Target, a DUF1987 domain-containing protein from Fulvivirga: MSKLFLEPTEDSPRILFNSDTGHLVIRGRSFMEDTSPFYFAIIEWLRDYFKNPKPYTLLELEFDYINSASYRMVVDVIGELNKYFVIGYIIEVRWGYYPDDECLAEMGEELKDMFDLPIQSNVIAS

Starting binder, a 112-residue nanobody: EVQLVESGGGLVQAGGSLRLSCVASGITIDDGIHAWYRQPPGNERDWVATIINDNPLYADSVKGRFTVSRDNAKNTLYLQMNSLEPEDTATYYCWDNKGQIWGQGTLVTVSS

Predicted structure:
Amino acid sequence: MSKLFLEPTEDSPRILFNSDTGHLVIRGRSFMEDTSPFYFAIIEWLRDYFKNPKPYTLLELEFDYINSASYRMVVDVIGELNKYFVIGYIIEVRWGYYPDDECLAEMGEELKDMFDLPIQSNVIAS
Amino acid sequence: EVQLVESGGGLVQAGGSLRLSCVASGITIDDGIHAWYRQPPGNERDWVATIINDNPLYADSVKGRFTVSRDNAKNTLYLQMNSLEPEDTATYYCWDNKGQIWGQGTLVTVSS
Repeated sequence: MSKLFLEPTEDSPRILFNSDTGHLVIRGRSFMEDTSPFYFAIIEWLRDYFKNPKPYTLLELEFDYINSASYRMVVDVIGELNKYFVIGYIIEVRWGYYPDDECLAEMGEELKDMFDLPIQSNVIAS
Repeated sequence: EVQLVESGGGLVQAGGSLRLSCVASGITIDDGIHAWYRQPPGNERDWVATIINDNPLYADSVKGRFTVSRDNAKNTLYLQMNSLEPEDTATYYCWDNKGQIWGQGTLVTVSS
């Protein structure tokens, strides 16, 4: 599986999915009007990656801003990982948020309650 | 203004081939995420194929029969459709992440 390496756009985040290490990063802002095609591409990449994944996979999510439609798609992304987690793959999610973002902090705590896979929710140091 | 225009649809018999084109204006087709979706009559829009930079991904139902490609010089995304089946009948749409935009669609009808 090839690396998925995307620069951010005005309203979509940077993607740094390293299939050689299992280190997957989504970083920046997500407020696309139609969120589905972007995040579905991410989900399909993950499905292909998990045909032969690394022994340990880490998804880091570091949003400056995320709207509700994007958050619902991120829930779907983590849900895809959770399916692999429950059948035995080693997966961790890290949810980072900047100081003063109470909405993102609350989202991180919600994610912990939704899924079986380990999710850490921590403030990002500037 | 930014737009995507699909073409190349039509009526084709099962087993036939079509090549769809999606020409962009006001935005450059280059690296990034570009996708083809389709909407069968009376159904919701389904994913067909995505090209991410130079790496294609396909729905299981089209894998081995369809090929997505990009020609940067012509600012065009393509979908080559081979071994068409009646179940492939749909309006086909292209989508571009940079522009956050859909085309208006091109109808493909596959007769048995």

The site spans the target's N-terminal strand (Leu4 to Leu6), a helical face (Ser36 to Lys51), and loop residues including Ser2, Ser12 and Met32 to Asp34. The binder's CDR1 and CDR2 meet the strand, CDR3 sits by the loops and the start of the helix, and framework residues Trp47 and Trp102 pack against the helix. Numbering is sequential along each chain, with no antibody scheme.

All structures and outcomes here are computed, so every statement about binding is a prediction and nothing has been measured. Each trial modifies the parent, the best design so far, which is replaced only when a variant ranks better.

## Trial 1: positions 50, 55 and 100

The binder gets phenylalanine in place of Thr50 and tyrosine in place of both Asn55 and Gln100. Thr50 grazes the target's Ala41, Asn55 hydrogen-bonds to Ser2, and Gln100 rests on Met32. The variant ranks far worse and has no dependable docked structure. Three added rings may be too bulky, but no single swap can be blamed.

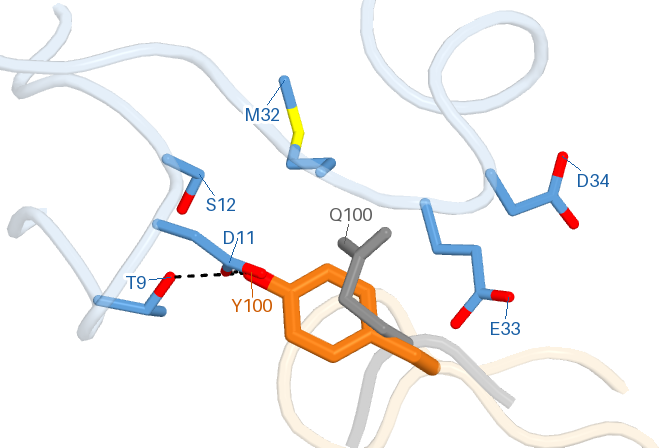
Tyrosine (orange) in place of Gln100 (gray), with target residues in blue, including Met32, Glu33 and Asp34. Here and below, any dashes link polar atoms that lie close in one sampled model; a bond that most other predictions lack is treated as absent in the text.

## Trial 2: position 99

Alanine goes in place of Gly99, a CDR3 residue with no steady target contact. The result is a large predicted loss. Ala99 makes no lasting contact either, so the contacts don't explain it.

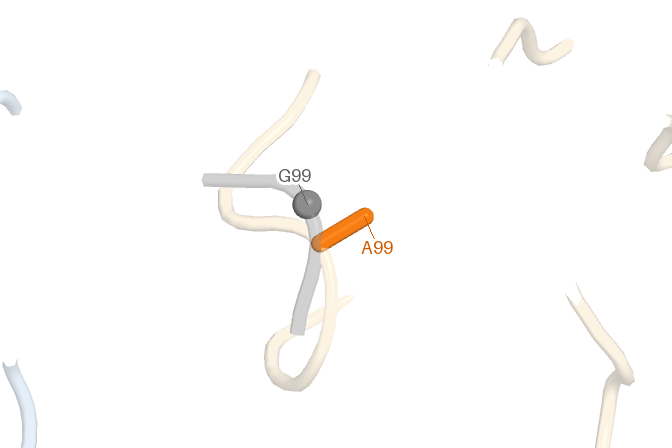
Alanine in place of Gly99, with no target residue close enough to draw.

## Trial 3: position 32

This trial puts tryptophan in place of Gly32, which brushes the target's Leu6 from CDR1. That is predicted to weaken binding greatly, and the complex cannot be modelled with confidence. There may be no room for an indole beside the strand.

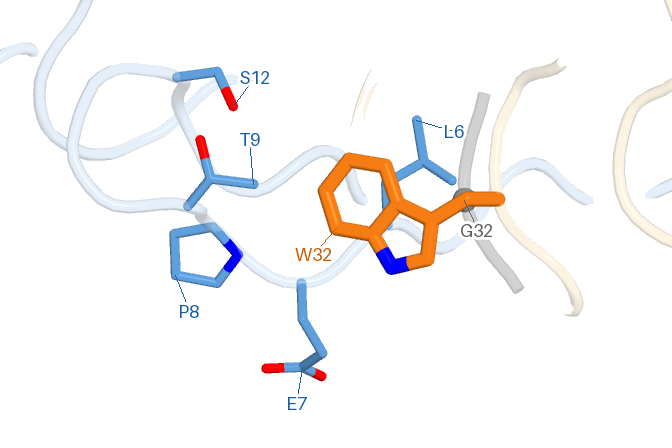
Tryptophan in place of Gly32, near the target's Leu6, Glu7, Pro8 and Thr9.

## Trial 4: positions 52, 55 and 57

CDR2 takes valine in place of both Ile52 and Leu57, and aspartate in place of Asn55. Ile52 packs against the target's Leu4 and Leu6, Asn55 bonds to Ser2, and Leu57 lies on Glu44, Trp45 and Asp48. The set is computed to be very unfavorable, leaving the binder's placement uncertain. Shortening two hydrophobic side chains could loosen the packing, though the aspartate may also matter.

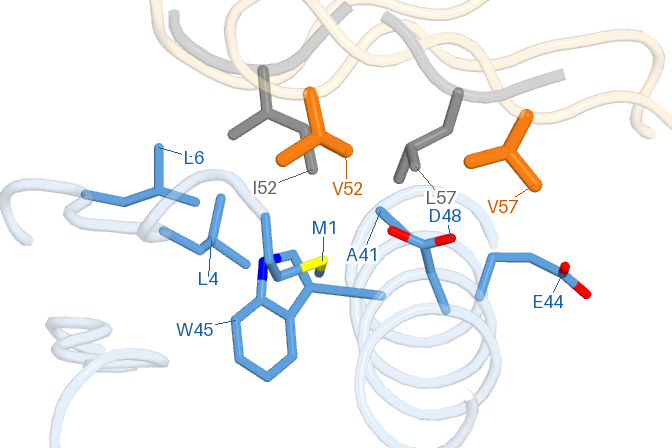
Valine in place of Ile52 and Leu57, with the target's Leu4, Leu6, Glu44 and Trp45.

## Trial 5: positions 57, 97 and 98

The swaps are glutamate in place of Leu57, serine in place of Asn97 and aspartate in place of Lys98. Leu57 lies on the target's helix, Asn97 hydrogen-bonds to Ser12 and touches Phe38, and Lys98 skims Thr9. A much weaker binder is expected, and no reliable pose emerges. Repulsion between Glu57 and the target's Glu44 and Asp48 is one plausible contributor.

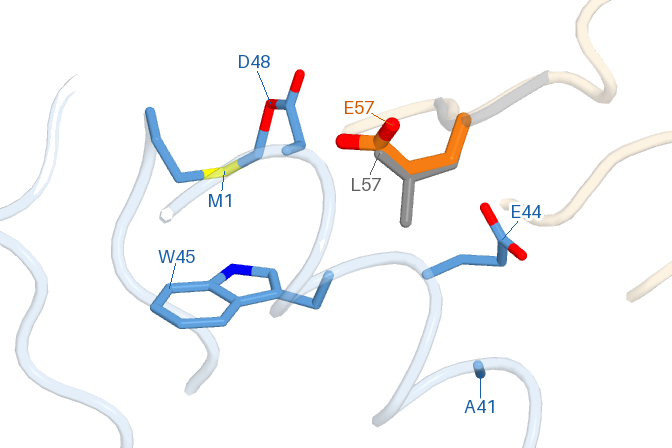
Glutamate in place of Leu57, overlaid on the parent's pose near the target's Glu44, Trp45 and Asp48.

## Trial 6: positions 32, 33 and 53

Here serine goes in place of Gly32, and leucine in place of both Ile33 and Asn53. Gly32 is just within reach of the target's Leu6, Ile33 packs on Leu6, Phe38 and Ala41, and Asn53 hydrogen-bonds to the Phe5 backbone. The combination ranks far worse.

Ser32 has no stable contact, Leu33 keeps Leu6 and Phe38, and Leu53 only grazes Phe5. Elsewhere, the binder's Leu57 leaves Asp48, Trp95 trades Phe38 for Asp34, and Gln100 gains bonds to the Glu33 and Asp34 backbone. With so much rearranged, the cause is unclear.

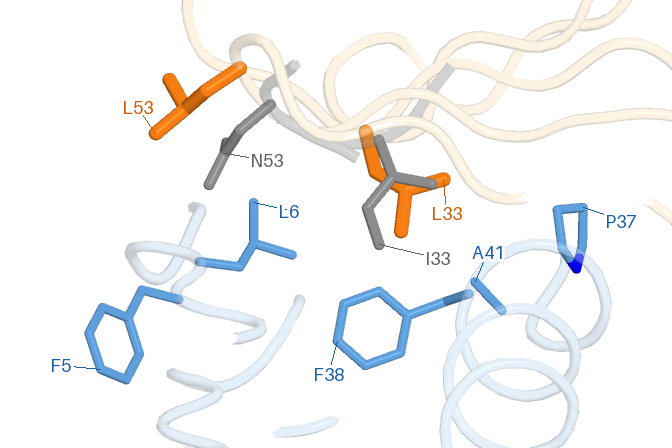
Leucine in place of Ile33 and Asn53, with the target's Phe5, Leu6, Phe38 and Ala41.

## Trial 7: position 52

Glutamine goes in place of Ile52, which sits on the target's Leu4 and Leu6. The predicted loss is large, with no trustworthy model of the complex. A polar amide is probably a poor partner for two leucines.

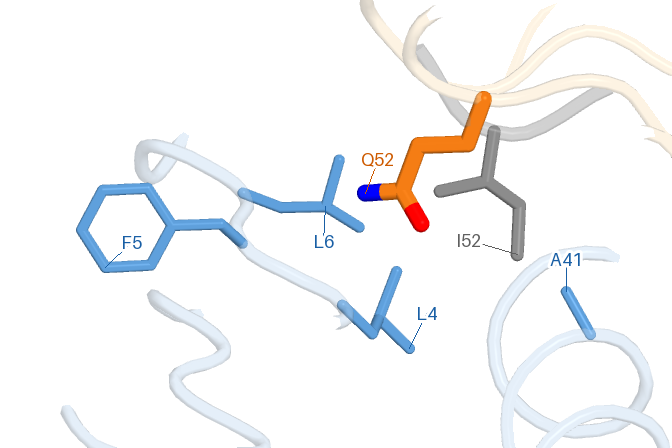
Glutamine in place of Ile52, overlaid on the parent's pose beside the target's Leu4 and Leu6.

## Trial 8: position 55

The swap is glutamate in place of Asn55, which touches and hydrogen-bonds to the target's Ser2. It is predicted to strengthen binding, and this variant becomes the parent.

Glu55 keeps those contacts, adds a bond to the Ser2 backbone and packs against Met1. The longer side chain may reach the target's N-terminus more easily. Neighbors adjust too: the binder's Asn53 bonds to the Lys3 backbone, Ile33 trades Phe38 for Leu4, Ile52 leaves Leu4, and Lys63 is no longer close to the like-charged Lys51.

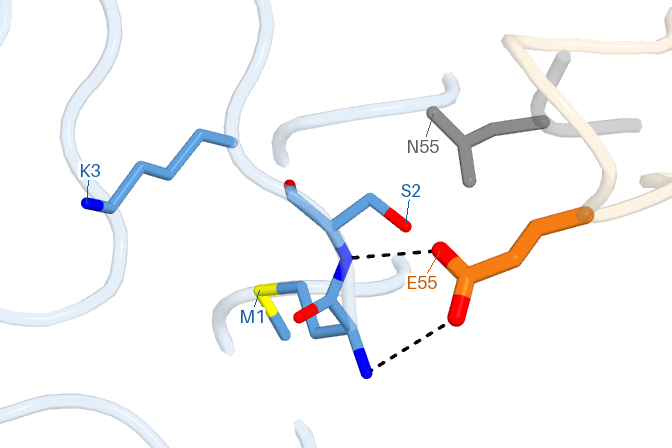
Glutamate in place of Asn55, with the target's Met1, Ser2 and Lys3.

## Trial 9: position 54

Next is glutamate in place of Asp54, which has no consistent contact with the target. The ranking is about the same, so Asp54 stays. Glu54 also stays clear and carries the same charge, which likely explains the indifference.

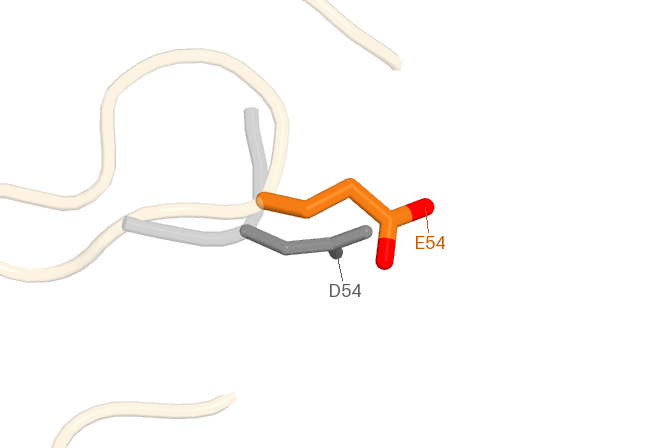
Glutamate in place of Asp54, with no target residue near enough to show.

## Trial 10: position 53

Histidine goes in place of Asn53, now bonded to the backbone of the target's Lys3. The swap is computed to be strongly unfavorable, and the docking becomes uncertain. A rigid ring may fit badly against the strand's edge.

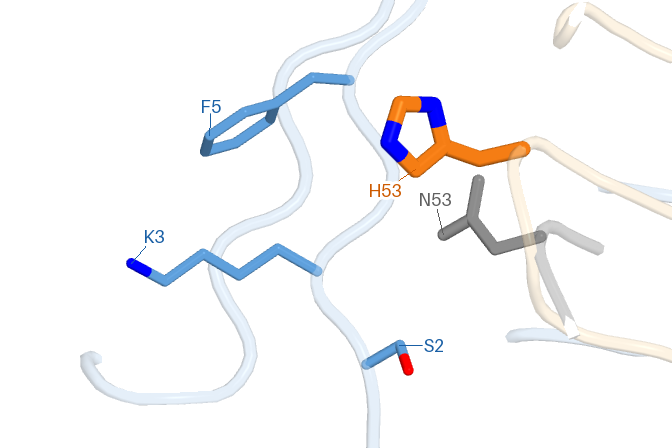
Histidine in place of Asn53, with the target's Ser2, Lys3 and Phe5.

## Trial 11: positions 55, 95 and 100

This variant has glutamine in place of Glu55 and tyrosine in place of both Trp95 and Gln100. Glu55 engages the target's Met1 and Ser2, Trp95 covers Pro37 and Phe38, and Gln100 lightly touches several residues, including Met32 and Asp34. It ranks far worse, without a convincing pose. Tyr100 is shared with trial 1, but again it is not isolated.

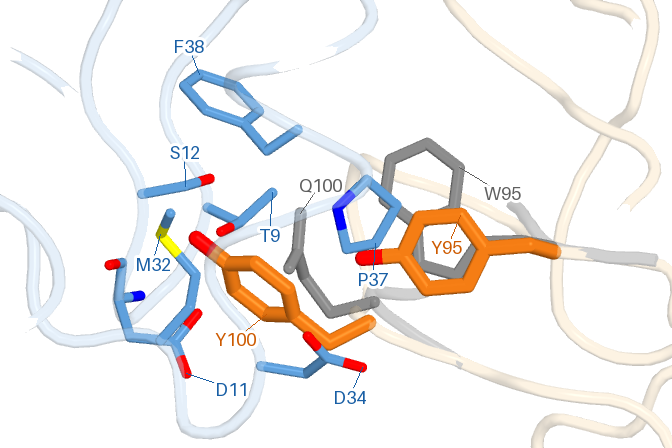
Tyrosine in place of Trp95 and Gln100, overlaid on the parent's pose near the target's Met32, Asp34, Pro37 and Phe38.

## Trial 12: positions 31, 33 and 99

The binder takes asparagine in place of Asp31, leucine in place of Ile33 and alanine in place of Gly99. Only Ile33 has steady contacts, with the target's Leu4, Leu6 and Ala41. Together they give a predicted gain, and all three join Glu55 in the new parent.

The pose shifts. Leu33 packs on Leu6 and Phe38, while Asn31 and Ala99 stay off the target. The binder's Ile52 moves from Trp45 to Leu4 and Leu6, Asn53 switches from the Lys3 backbone to that of Phe5, and Glu55 leaves Met1. Better seating on the strand may be the reason, but no one swap earns the credit. Ala99 and Leu33 both appeared in earlier losses, so context seems to matter.

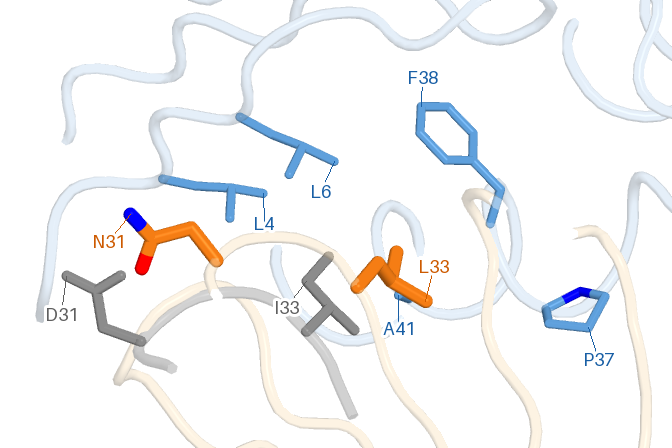
Leucine in place of Ile33 and asparagine in place of Asp31, with the target's Leu4, Leu6, Phe38 and Ala41.

## Trial 13: position 53

Glutamate goes in place of Asn53, which bonds to the target's Phe5 backbone. Predicted binding is essentially unchanged, and Asn53 is retained. Glu53 only skims Phe5, so the bond appears dispensable in this parent. Unlike histidine, a flexible chain may be able to turn aside.

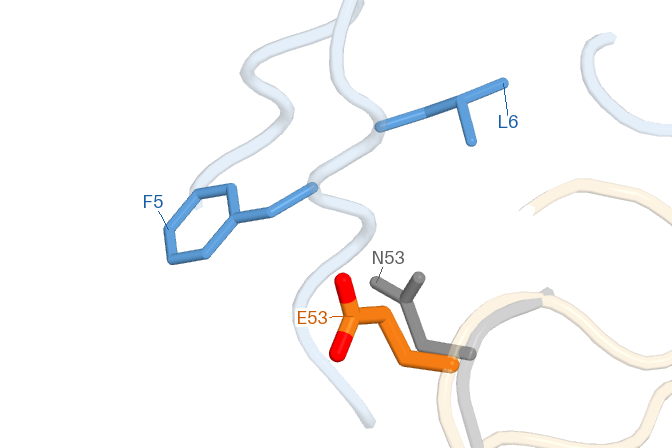
Glutamate in place of Asn53, beside the target's Phe5 and Leu6.

## Trial 14: position 100

The swap is tyrosine in place of Gln100, which now packs on the target's Met32 and hydrogen-bonds to the backbone of Glu33 and Asp34. A far weaker binder is expected, and its position is unresolved. The ring probably cannot reproduce the amide's fit against this loop.

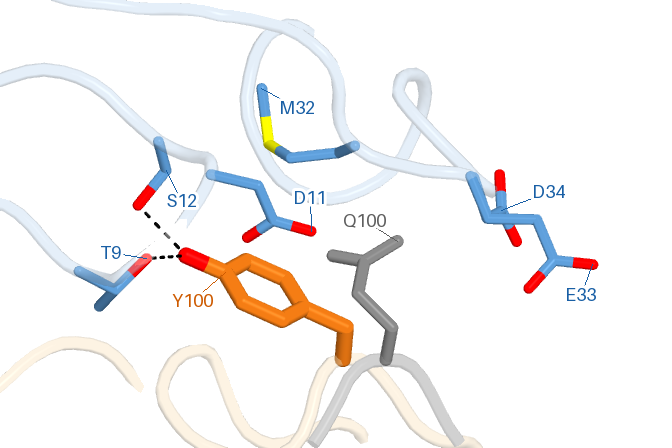
Tyrosine in place of Gln100, with the target's Met32, Glu33 and Asp34.

## Trial 15: position 55

Serine goes in place of Glu55, which touches and bonds to the target's Ser2. The variant ranks level with the parent, so Glu55 remains. Ser55 merely brushes Ser2 and Lys3. The Ser2 bond seems to count for little in this pose, which cautions against crediting trial 8 to hydrogen bonding alone.

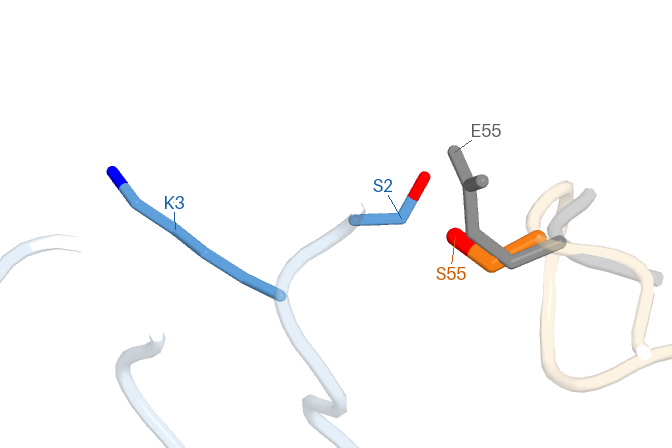
Serine in place of Glu55, near the target's Ser2 and Lys3.

## Trial 16: position 33

This trial puts phenylalanine in place of Leu33, which nestles against the target's Leu6 and Phe38. It is predicted to weaken binding substantially. Phe33 keeps both contacts and adds Pro37 and Ala41, so the contacts alone don't explain the loss. The ring may overfill a space that suits an aliphatic side chain.

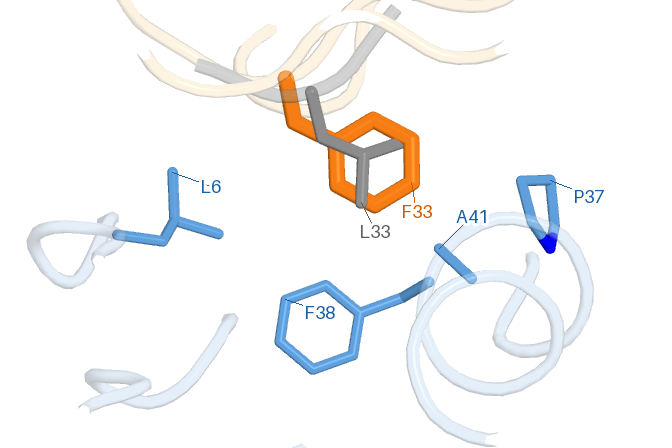
Phenylalanine in place of Leu33, among the target's Leu6, Pro37, Phe38 and Ala41.

## Trial 17: position 97

Leucine goes in place of Asn97, the hydrogen-bond partner of the target's Ser12. The outcome is a large predicted loss. Leu97 packs on Thr9 and Phe38 but cannot make that bond, and the added packing apparently fails to compensate.

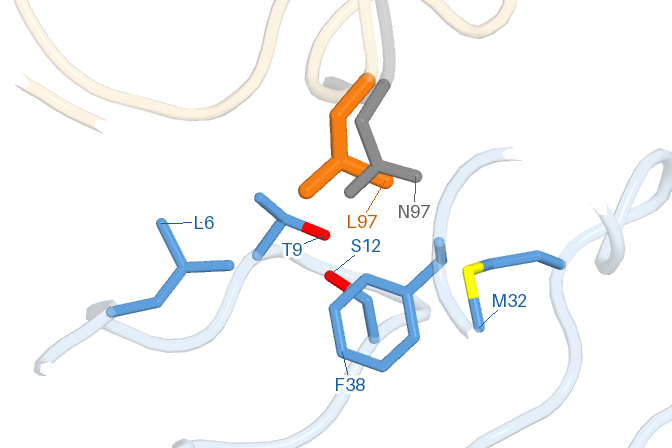
Leucine in place of Asn97, with the target's Thr9, Ser12 and Phe38.

## Trial 18: positions 33, 57 and 100

The swaps are phenylalanine in place of both Leu33 and Leu57, and arginine in place of Gln100. Leu33 meets the target's Leu6 and Phe38, Leu57 meets Ala41 and Trp45, and Gln100 holds the loop from Met32 to Asp34. The variant ranks far worse and cannot be placed reliably. Phe33 was costly alone, so this says little about the other two.

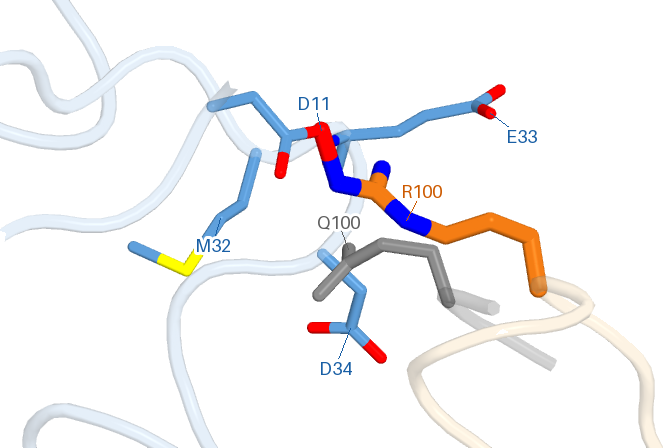
Arginine in place of Gln100, near the target's Asp11, Met32, Glu33 and Asp34.

## Trial 19: position 100

Phenylalanine goes in place of Gln100, which touches the target's Met32 and bonds to the Glu33 and Asp34 backbone. This is computed to be highly unfavorable, with no credible docking. As with tyrosine, an aromatic ring seems a poor substitute for the amide.

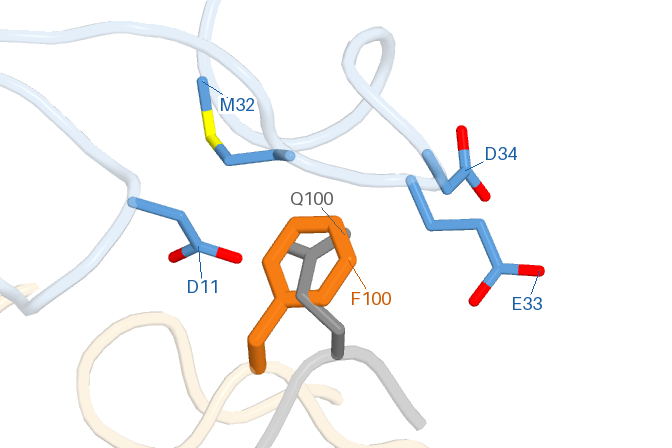
Phenylalanine in place of Gln100, with the target's Asp11, Met32, Glu33 and Asp34.

## The best design and what the target favors

The best design comes from trial 12 and carries Asn31, Leu33, Glu55 and Ala99. It ranks far better than the start, and its interface is predicted with confidence.

Final sequence: EVQLVESGGGLVQAGGSLRLSCVASGITIDNGLHAWYRQPPGNERDWVATIINDEPLYADSVKGRFTVSRDNAKNTLYLQMNSLEPEDTATYYCWDNKAQIWGQGTLVTVSS

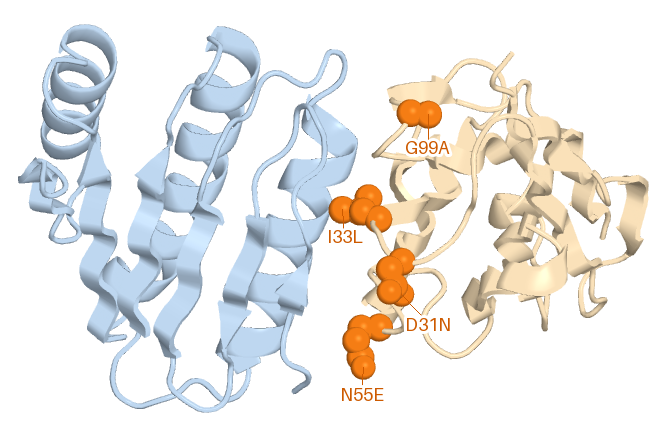
The final complex, with the target pale blue, the binder pale orange and side chains that differ from the start as orange spheres.

The predictions favor medium aliphatic side chains at binder positions 33 and 52, covering the target's Leu4, Leu6 and Phe38. Leu57 plays a similar role on Ala41 and Trp45, though it was never swapped alone. The binder's Tyr37, Trp95 and Trp102 surround Pro37, and Trp47 lies on Phe40 and Glu44, but these aromatics were not tested individually either.

The target's loops appear to want amides: Asn97 for Ser12, and Gln100 for the Glu33 and Asp34 backbone. Positions 53 to 55 are more forgiving, with asparagine or glutamate at 53, either acid at 54, and glutamate or serine at 55, depending on the parent.

The predictions argue against rings at 32, 33, 53 and 100, glutamine at 52 and leucine at 97. Alanine at 99 is favored only as part of the final combination, since on the starting design it brings a large predicted loss.